# Editing a minibinder against a HyaD/HybD endopeptidase

The target was a bacterial HyaD/HybD family hydrogenase maturation endopeptidase.

Target sequence: MKILVLGLGNSLMSDDGFGVFAVRKLQQDFRFPEQVALLDGGTLGLDLLPRLEGVEKLLILDAINMDAAPGEIFRLEGEEVPRAFANKLSVHQMGVQDLLAVAELQGYCPPELVVWGVQPESIEMRIGLTEPVKPALEKVVQGVVDELTAWGAAPEAA

Starting minibinder: MPRRFRLSPPSNPSDFLRELRERFEFFMDFLGGNGDSSSSSLESLLKFRAALLDFYFDYRRYFPNSRSIRRVLVYYFLKLHAALRRLARRARDQ

Predicted starting complex, target first:
């Protein structure tokens, strides 16, 4: 079984870097079983398609505009996922949606796909998360740990 | 964002493909260097992407087993990706 934890976004653009910061924190704070790979996917979009080969469980971490209060956390799965990415407005968000569309069209879509997202406050050029979004980082990291544990791939504290 | 490209469902895969090709003929010319300057390039790509996604969701709803539609959609998604990636590289190199 192959599990991929994929952090997305632009770490130079405030809350748009949330997924990347979450993957970095996971890599810093935990050690993972060999079936789990973590990837800082940044803004690579469709260039990530080869990394989906053979992936049975895909966990995406990203900032997602759901027209909710800044810092609100979402866990999305199934048909919720394509609809959520349809609302994104940044260039990297377009690449993710296209990645998932092409993966589906070519039969590469992982059988299980979960997204842990946060509502951003700002995506302007500034390094670091905004104050309302900062608390979501620890919560999403814990959600990922819980998800991996439920999949039989529990990480250990580093 | 609301879907506004199509007002009625396509009647068959051939009509779907004809509409898809007609919509994206200008996009292909744009990629061949007939497009706008850098100031409007992202806006044009976003419009084509929105239309492409409308076709993708219509495909999923009406013709999910059509290999010909699937292949054409993949082709346009890959062309769009290459264009967006080229634009992003130029922004970095500036």
């Amino acid at each position: 079984m192959k599990i991929l934890v994929l952090g997305l976004g632009n770490s130079l653009m405030s809350d748009d870097g949330f997924g990347v910061f979450a993957v970095r924190k996971l890599q810093q704070d935990f050690r993972f079983p060999e079936q789990v790979a973590l990837l800082d996917g940044g803004t690579l979009g469709l260039d990530l398609l080869p990394r989906l080969e053979g992936v049975e469980k895909l966990l995406i971490l990203d900032a997602i505009n759901m027209d909710a209060a800044p810092g609100e956390i979402f866990r999305l799965e199934g048909e919720e996922v394509p609809r959520a990415f349809a609302n994104k407005l940044s260039v990297h968000q377009m690449g993710v949606q296209d990645l998932l569309a092409v993966a589906e069209l070519q039969g590469y879509c992982p059988p299980e796909l979960v997204v842990w997202g946060v509502q951003p406050e700002s995506i302007e050029m500034r390094i670091g998360l905004t104050e309302p979004v900062k608390p979501a980082l620890e919560k999403v990291v814990q959600g990922v740990v819980d998800e991996l544990t439920a999949w039989g791939a529990a990480p250990e504290a580093a | 964002m609301p879907r506004r490209f199509r007002l009625s469902p396509p009647s068959n895969p051939s009509d779907f493909l004809r509409e898809l090709r007609e919509r994206f003929e200008f996009f292909m010319d744009f990629l061949g260097g007939n497009g706008d300057s850098s100031s409007s390039s992202l806006e044009s790509l976003l419009k084509f992407r929105a239309a492409l996604l409308d076709f993708y969701f219509d495909y999923r709803r009406y013709f999910p087993n059509s290999r010909s539609i699937r292949r054409v959609l993949v082709y346009y998604f890959l062309k769009l990706h290459a264009a967006l990636r080229r634009l992003a590289r130029r922004a970095r190199d500036q």

Nothing here was measured experimentally; all structures and binding effects are computational predictions.

## Candidate 1

The swaps p.Leu80Gly and p.His81Ile, in binder helix 3, gave a poorer predicted binder. His81 had rested against target Leu46, while Leu80 only grazed target Asp98. The candidate could not be placed reliably on the target. Glycine may have loosened the helix, or isoleucine may have fitted badly.

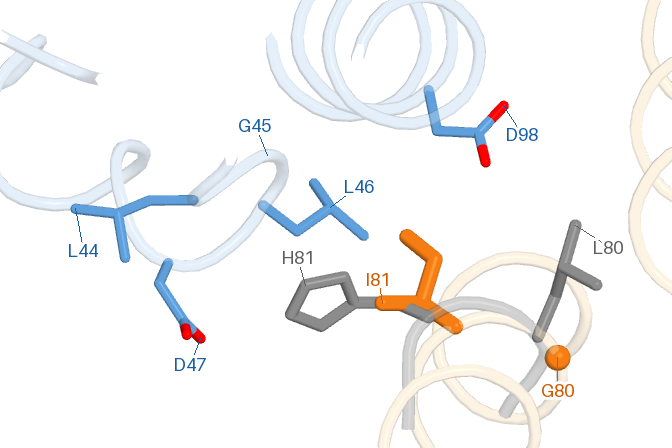
The p.His81Ile and p.Leu80Gly swaps, overlaid on the earlier pose near target Leu46, Asp47 and Asp98, with old side chains gray, new ones orange and target residues blue. Here and below, any dashes link polar atoms that lie close in one sampled model; the text counts only contacts that most of the models share.

## Candidate 2

With p.Arg60Lys in helix 2 and p.Arg71Glu in helix 3, the design became a better predicted binder. Arg60 had formed salt bridges to target Glu79 and Glu104; lysine, still positive, kept only the Glu104 pairing. Position 71 had no lasting target contact either way, so the contacts do not explain the gain. This became the working design.

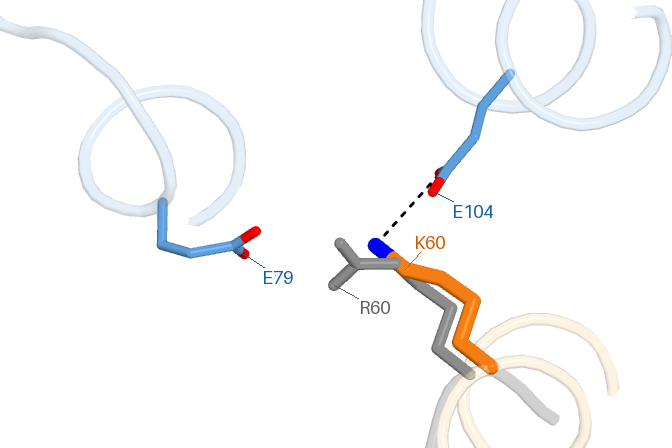
The p.Arg60Lys swap with target Glu79 and Glu104.

## Candidate 3

Combining p.Arg70Tyr and p.Val74Ala in helix 3 produced a much poorer predicted binder. Arg70 and Val74 had both leaned on target Leu105, with Val74 also touching Gln106. No dependable pose emerged. A rigid ring replacing a flexible chain, alongside a shrunken neighbor, may have spoiled the fit around that leucine.

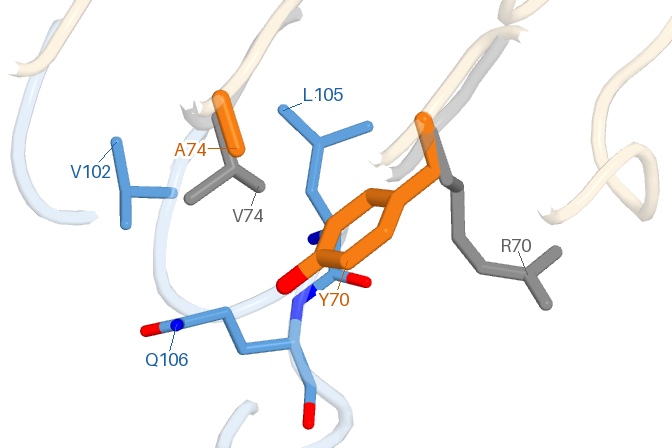
The p.Arg70Tyr and p.Val74Ala swaps, overlaid on the earlier pose by target Val102, Leu105 and Gln106.

## Candidate 4

A better predicted binder came from p.Leu46Tyr and p.Leu53Gln, both in binder helix 2. Tyrosine preserved the leucine's contact with target Met94. Leu53 had only brushed target Gln97 and Asp98, whereas glutamine lay against the former and hydrogen-bonded to the latter. Either swap could have helped, although binder Lys60 stopped packing against target Glu104. Both were carried forward.

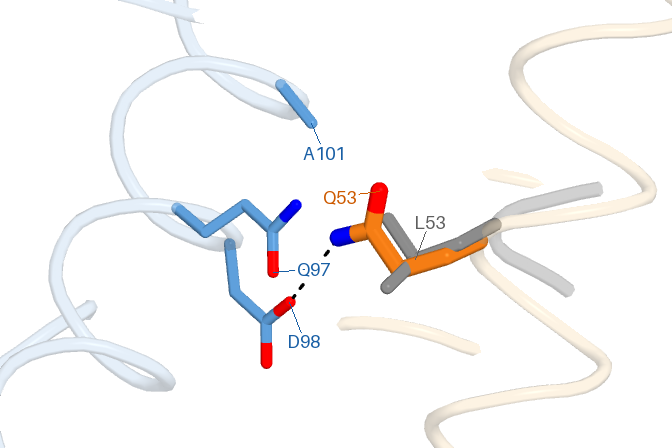
The p.Leu53Gln swap with target Gln97, Asp98 and Ala101.

## Candidate 5

Together, p.Gln53Arg and p.Lys60Tyr in helix 2 and p.Arg70Ala in helix 3 made a far poorer predicted binder. Arg53 paired with target Asp98 and hydrogen-bonded to the Met94 backbone, but sat near the like charge of target Lys88. Binder Arg49 meanwhile lost its contacts with Met94 and its hydrogen bond to Gln97, suggesting that the arginines competed. Tyr60 traded the Glu104 salt bridge for contact with target Leu105, which Ala70 now hardly reached.

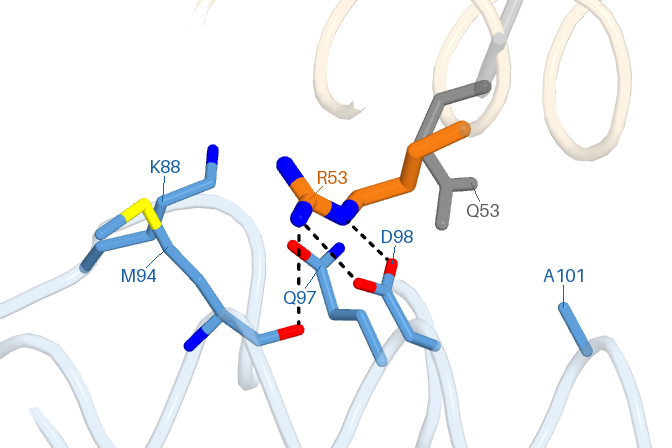
The p.Gln53Arg swap with target Lys88, Met94, Gln97 and Asp98.

## Candidate 6

This candidate, carrying p.Asp15Glu in helix 1 and p.Arg49Ala and p.Ala50Asp in helix 2, was a poorer predicted binder. Alanine at 49 still touched target Met94 but gave up the Asp98 salt bridge and hydrogen bonds to Gln97 and the Met94 backbone. Asp50 gained a salt bridge to target Lys88, and binder Tyr46 a hydrogen bond to the target's Val91 backbone, apparently without compensating. Position 15 stayed out of contact.

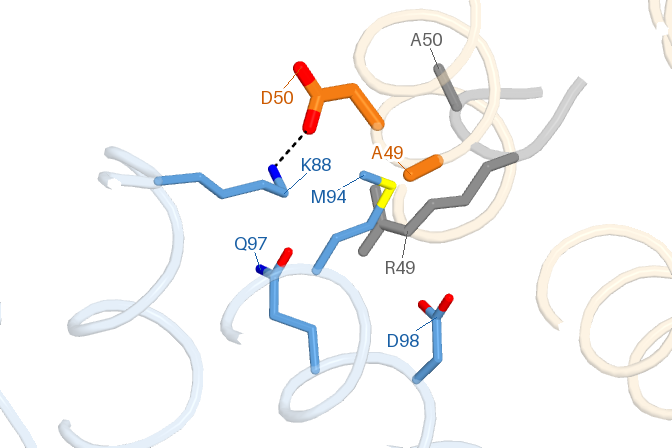
The p.Arg49Ala and p.Ala50Asp swaps with target Lys88, Met94, Gln97 and Asp98.

## Candidate 7

Introducing p.Gln53Glu and p.Tyr56Lys in helix 2 with p.His81Arg in helix 3 left a much poorer predicted binder. Its placement was uncertain. Gln53 had hydrogen-bonded to target Asp98, which glutamate would probably repel. Tyr56 had covered target Ala101 and Leu105 and hydrogen-bonded to Glu104, while His81 had touched target Leu46 and hydrogen-bonded to Asp47. Flexible, charged chains may have been weak substitutes for those rings.

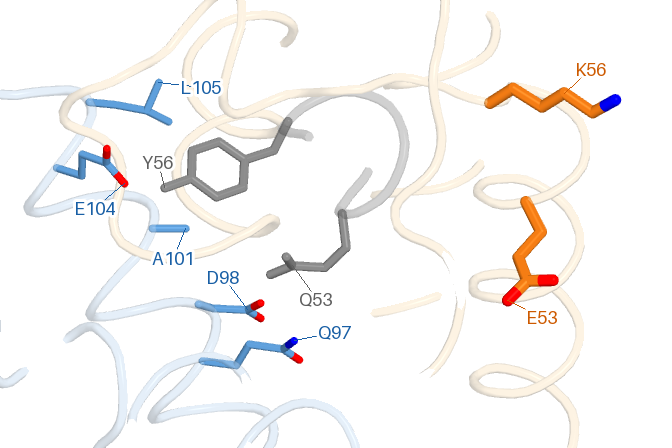
The p.Tyr56Lys and p.Gln53Glu swaps, overlaid on the earlier pose by target Asp98, Ala101, Glu104 and Leu105.

## Candidate 8

The trio of p.Arg3Val in a loop, p.Gln53Met in helix 2 and p.Leu84Glu in helix 3 yielded a better predicted binder. Met53 surrendered the hydrogen bond to target Asp98 but lay across Gln97, Asp98 and Ala101, a surface that plausibly suits a flexible, nonpolar chain. Glu84 just grazed target Val91, and position 3 made no lasting contact. Binder Lys60 packed against Glu104 again, while Arg49 lost its hydrogen bond to Gln97. All three swaps joined the working design, with individual contributions unresolved.

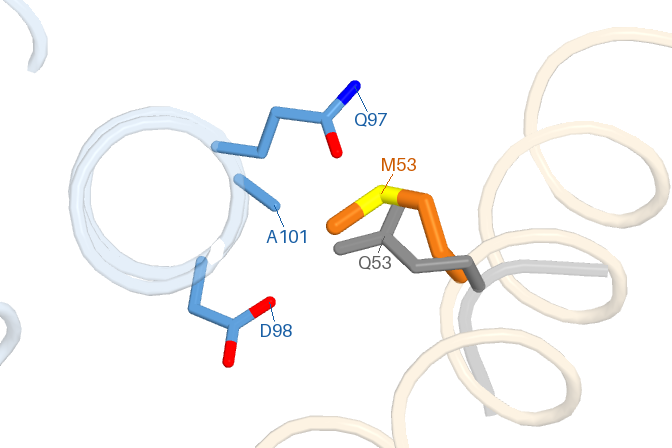
The p.Gln53Met swap with target Gln97, Asp98 and Ala101.

## Candidate 9

After p.Tyr59Leu in helix 2 and p.Arg70Trp in helix 3, the design was a far poorer predicted binder. Both original residues had touched target Leu105, and their replacements gave no trustworthy pose. As both newcomers were hydrophobic, shape may have mattered more here than greasiness.

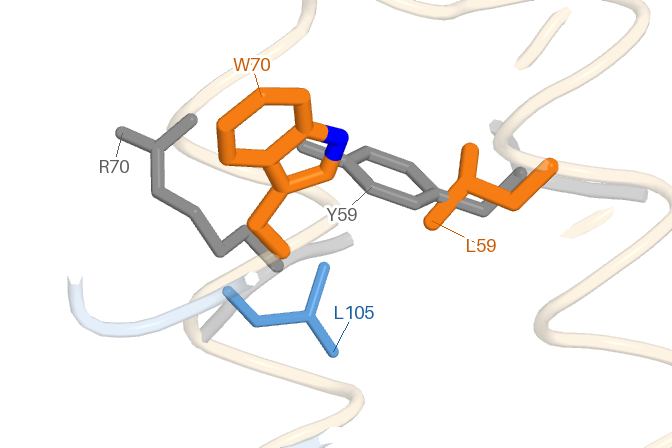
The p.Arg70Trp and p.Tyr59Leu swaps beside target Leu105.

## Candidate 10

Pairing p.Leu45Val in helix 2 with p.Leu80Ala in helix 3 gave a better predicted binder. Neither position held a steady target contact before or after. Smaller side chains might have changed how the binder's helices settled together, but the contacts offer no explanation. Both swaps were kept.

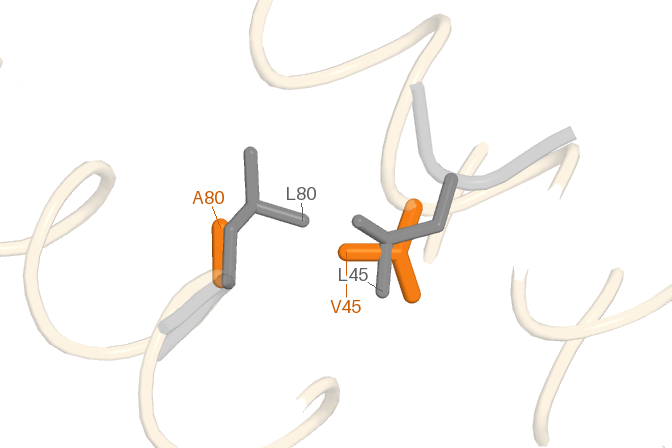
The p.Leu45Val and p.Leu80Ala swaps, with no target residue near enough to draw.

## Candidate 11

The helix 2 swaps p.Ala50Asp and p.Met53Gln resulted in a poorer predicted binder. Ala50 had skimmed target Met94, whereas aspartate formed a salt bridge with target Lys88. Gln53 hydrogen-bonded to Asp98 and the Gln97 backbone but lost methionine's contact with Ala101. The added polar contacts may not have repaid the cost of shedding water and losing nonpolar packing.

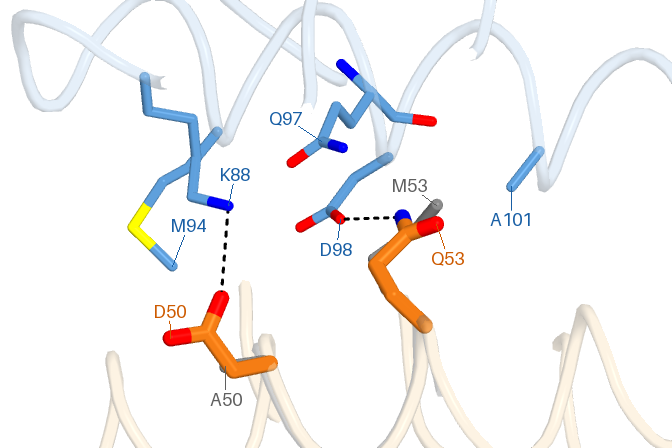
The p.Met53Gln and p.Ala50Asp swaps with target Lys88, Gln97, Asp98 and Ala101.

## Candidate 12

A much poorer predicted binder followed from p.Arg49Ala in helix 2 and p.His81Phe in helix 3. No convincing pose was found. Arg49 had paired with target Asp98, and His81 had hydrogen-bonded to target Asp47. Neither alanine nor phenylalanine has a side chain able to engage an aspartate that way.

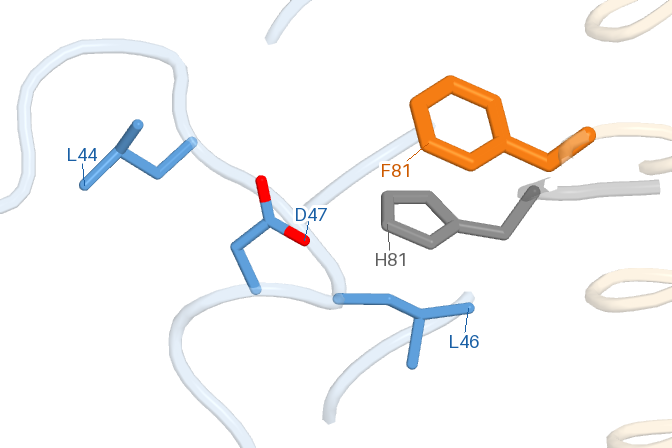
The p.His81Phe swap, overlaid on the earlier pose near target Leu44, Leu46 and Asp47.

## Candidate 13

Applying p.Arg49Ala, p.Met53Gln and p.His81Phe likewise made a far poorer predicted binder. Besides removing the same two aspartate partners, this replaced the methionine lying on target Gln97 and Ala101. Glutamine's hydrogen-bonding capacity did not restore a reliable pose.

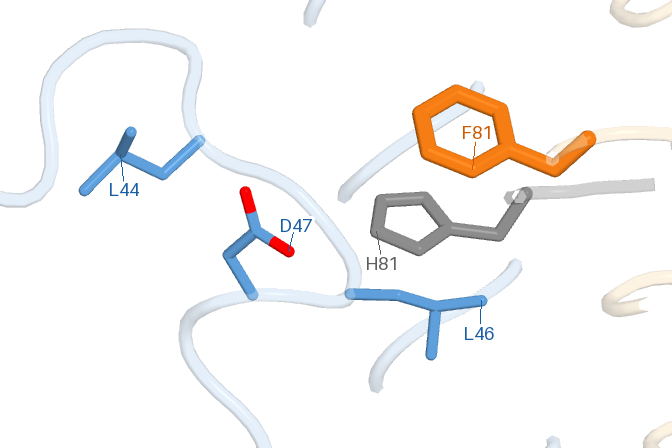
The p.His81Phe swap, superimposed on the earlier pose beside target Leu46 and Asp47.

## Candidate 14

With p.Ala50Asp in helix 2 and p.Ala88Lys in helix 3, the candidate was a roughly equivalent predicted binder and was not adopted. Asp50 again bridged to target Lys88, while the binder's own position 88 stayed out of contact. That salt bridge seemingly added little, which points tentatively to Gln53 as the liability in candidate 11.

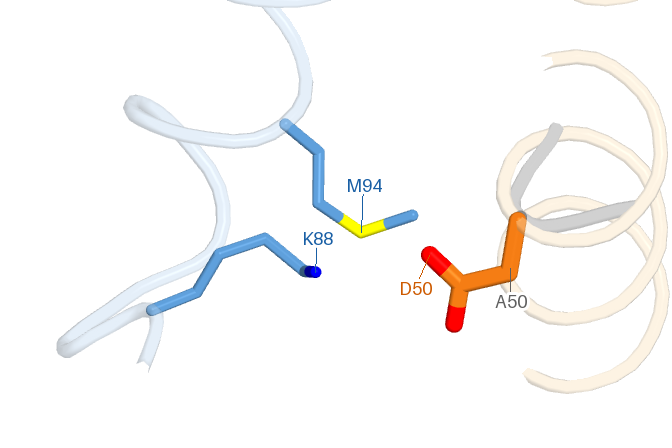
The p.Ala50Asp swap with target Lys88 and Met94.

## Candidate 15

The combination of p.Tyr56Ala in helix 2 and p.Val74Met in helix 3 was a much poorer predicted binder. Its position on the target was unresolved. Alanine removed the ring that had covered target Ala101 and Leu105 and bonded to Glu104. Methionine may also have been too long for valine's place against Leu105 and Gln106.

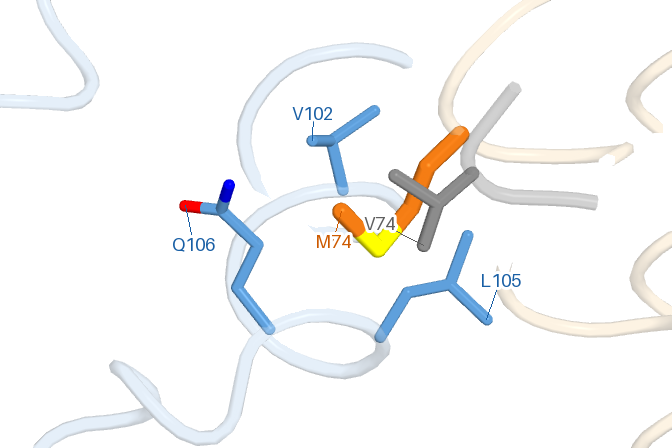
The p.Val74Met swap near target Val102, Leu105 and Gln106.

## Candidate 16

Making p.Arg49Lys and p.Tyr56Met in helix 2 with p.Leu73Gly in helix 3 produced a far poorer predicted binder. No pose could be trusted. Lysine retained the charge that had paired with target Asp98, but methionine lacked tyrosine's hydroxyl for Glu104, and glycine removed a side chain resting on Leu105. Lysine alone therefore could not be judged.

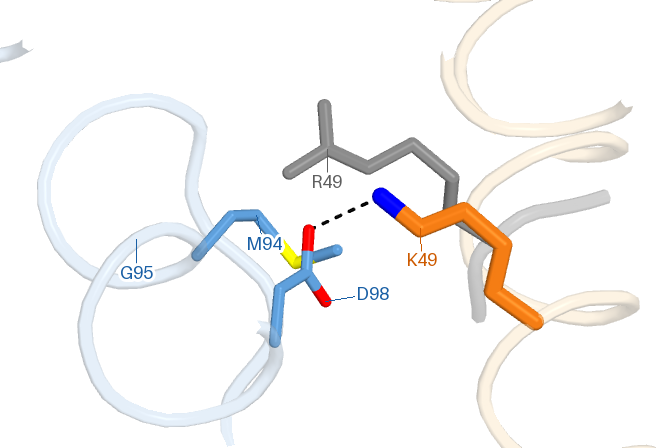
The p.Arg49Lys swap near target Met94, Gly95 and Asp98.

## Candidate 17

Two helix 2 swaps, p.Tyr46Lys and p.Phe57Ala, gave a much poorer predicted binder. Tyr46 had spanned target Val91 and Met94, but lysine reached only Met94, perhaps because a slender, charged chain covers nonpolar surface less well. Ala57 lost phenylalanine's faint contact with target Pro82, and possibly some support within the binder.

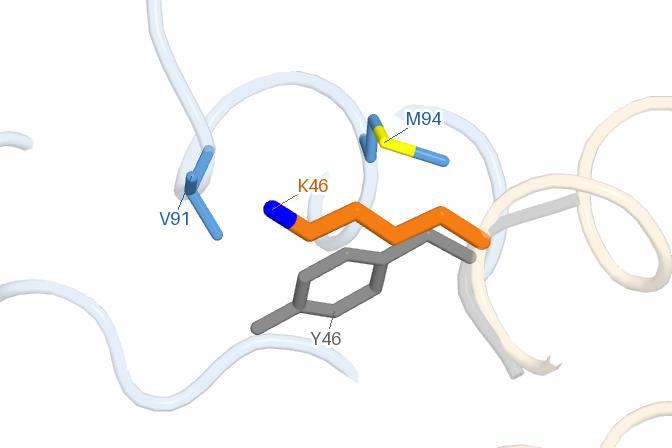
The p.Tyr46Lys swap with target Val91 and Met94.

## Candidate 18

With p.Arg49Ala and p.Met53Gln in helix 2, the result was a far poorer predicted binder. The swaps removed the partner for target Asp98 and the methionine on Gln97 and Ala101, leaving no credible pose. Since His81 was intact, the drop in candidate 13 need not have depended on its phenylalanine.

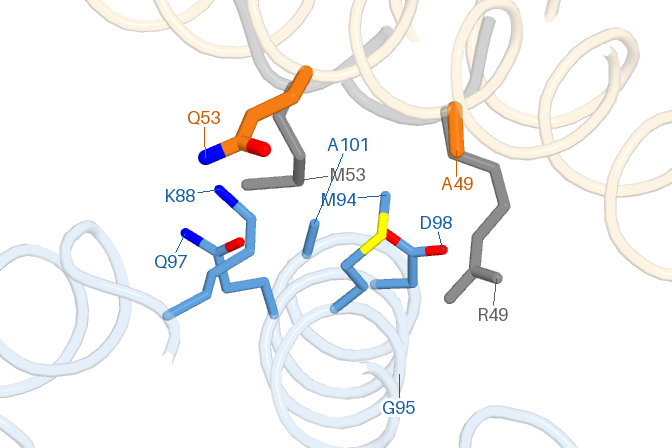
The p.Arg49Ala and p.Met53Gln swaps, overlaid on the earlier pose by target Met94, Gln97, Asp98 and Ala101.

## The resulting design

Candidate 10 was the best overall, a far better predicted binder than the start, with a confidently modelled interface. It carried p.Arg3Val, p.Leu45Val, p.Leu46Tyr, p.Leu53Met, p.Arg60Lys, p.Arg71Glu, p.Leu80Ala and p.Leu84Glu.

Final sequence: MPVRFRLSPPSNPSDFLRELRERFEFFMDFLGGNGDSSSSSLESVYKFRAALMDFYFDYKRYFPNSRSIREVLVYYFLKAHAAERRLARRARDQ

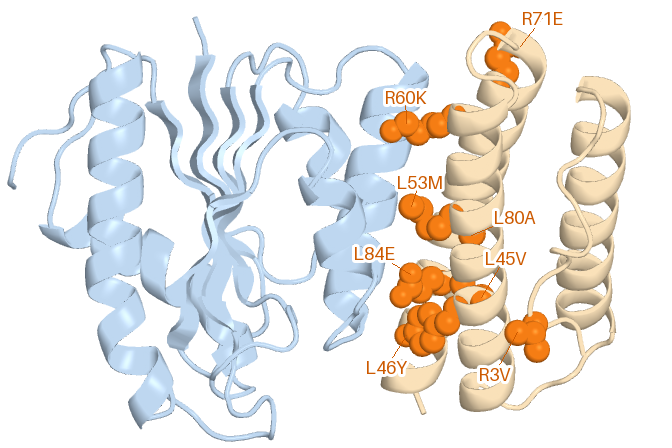
The final complex, with the target pale blue, the binder pale orange and side chains that differ from the start as orange spheres.

## What this target wants

The predictions favor close packing by binder helices 2 and 3 along the target's helical surface from Val91 to Gln106. Binder Tyr56, Tyr59, Arg70, Leu73, Val74 and the never-swapped Phe77 surround target Leu105, with Phe77 also covering Asp98, Ala101 and Val102. They also favor an aromatic ring at binder position 46 over target Val91 and Met94, and a flexible, nonpolar chain at 53 over Gln97 and Ala101.

For the target's acids, the favored partners are positive or hydrogen-bonding: binder Arg49 for Asp98, Lys60 and Tyr56 for Glu104, and His81 and Arg85 for Asp47.

The predictions argue against stripping away Arg49, replacing Tyr56 or His81, putting a charge at 53, or reshaping the cluster around target Leu105. Pairing with target Lys88 showed no evident benefit. Because every candidate combined swaps, these preferences remain inferences.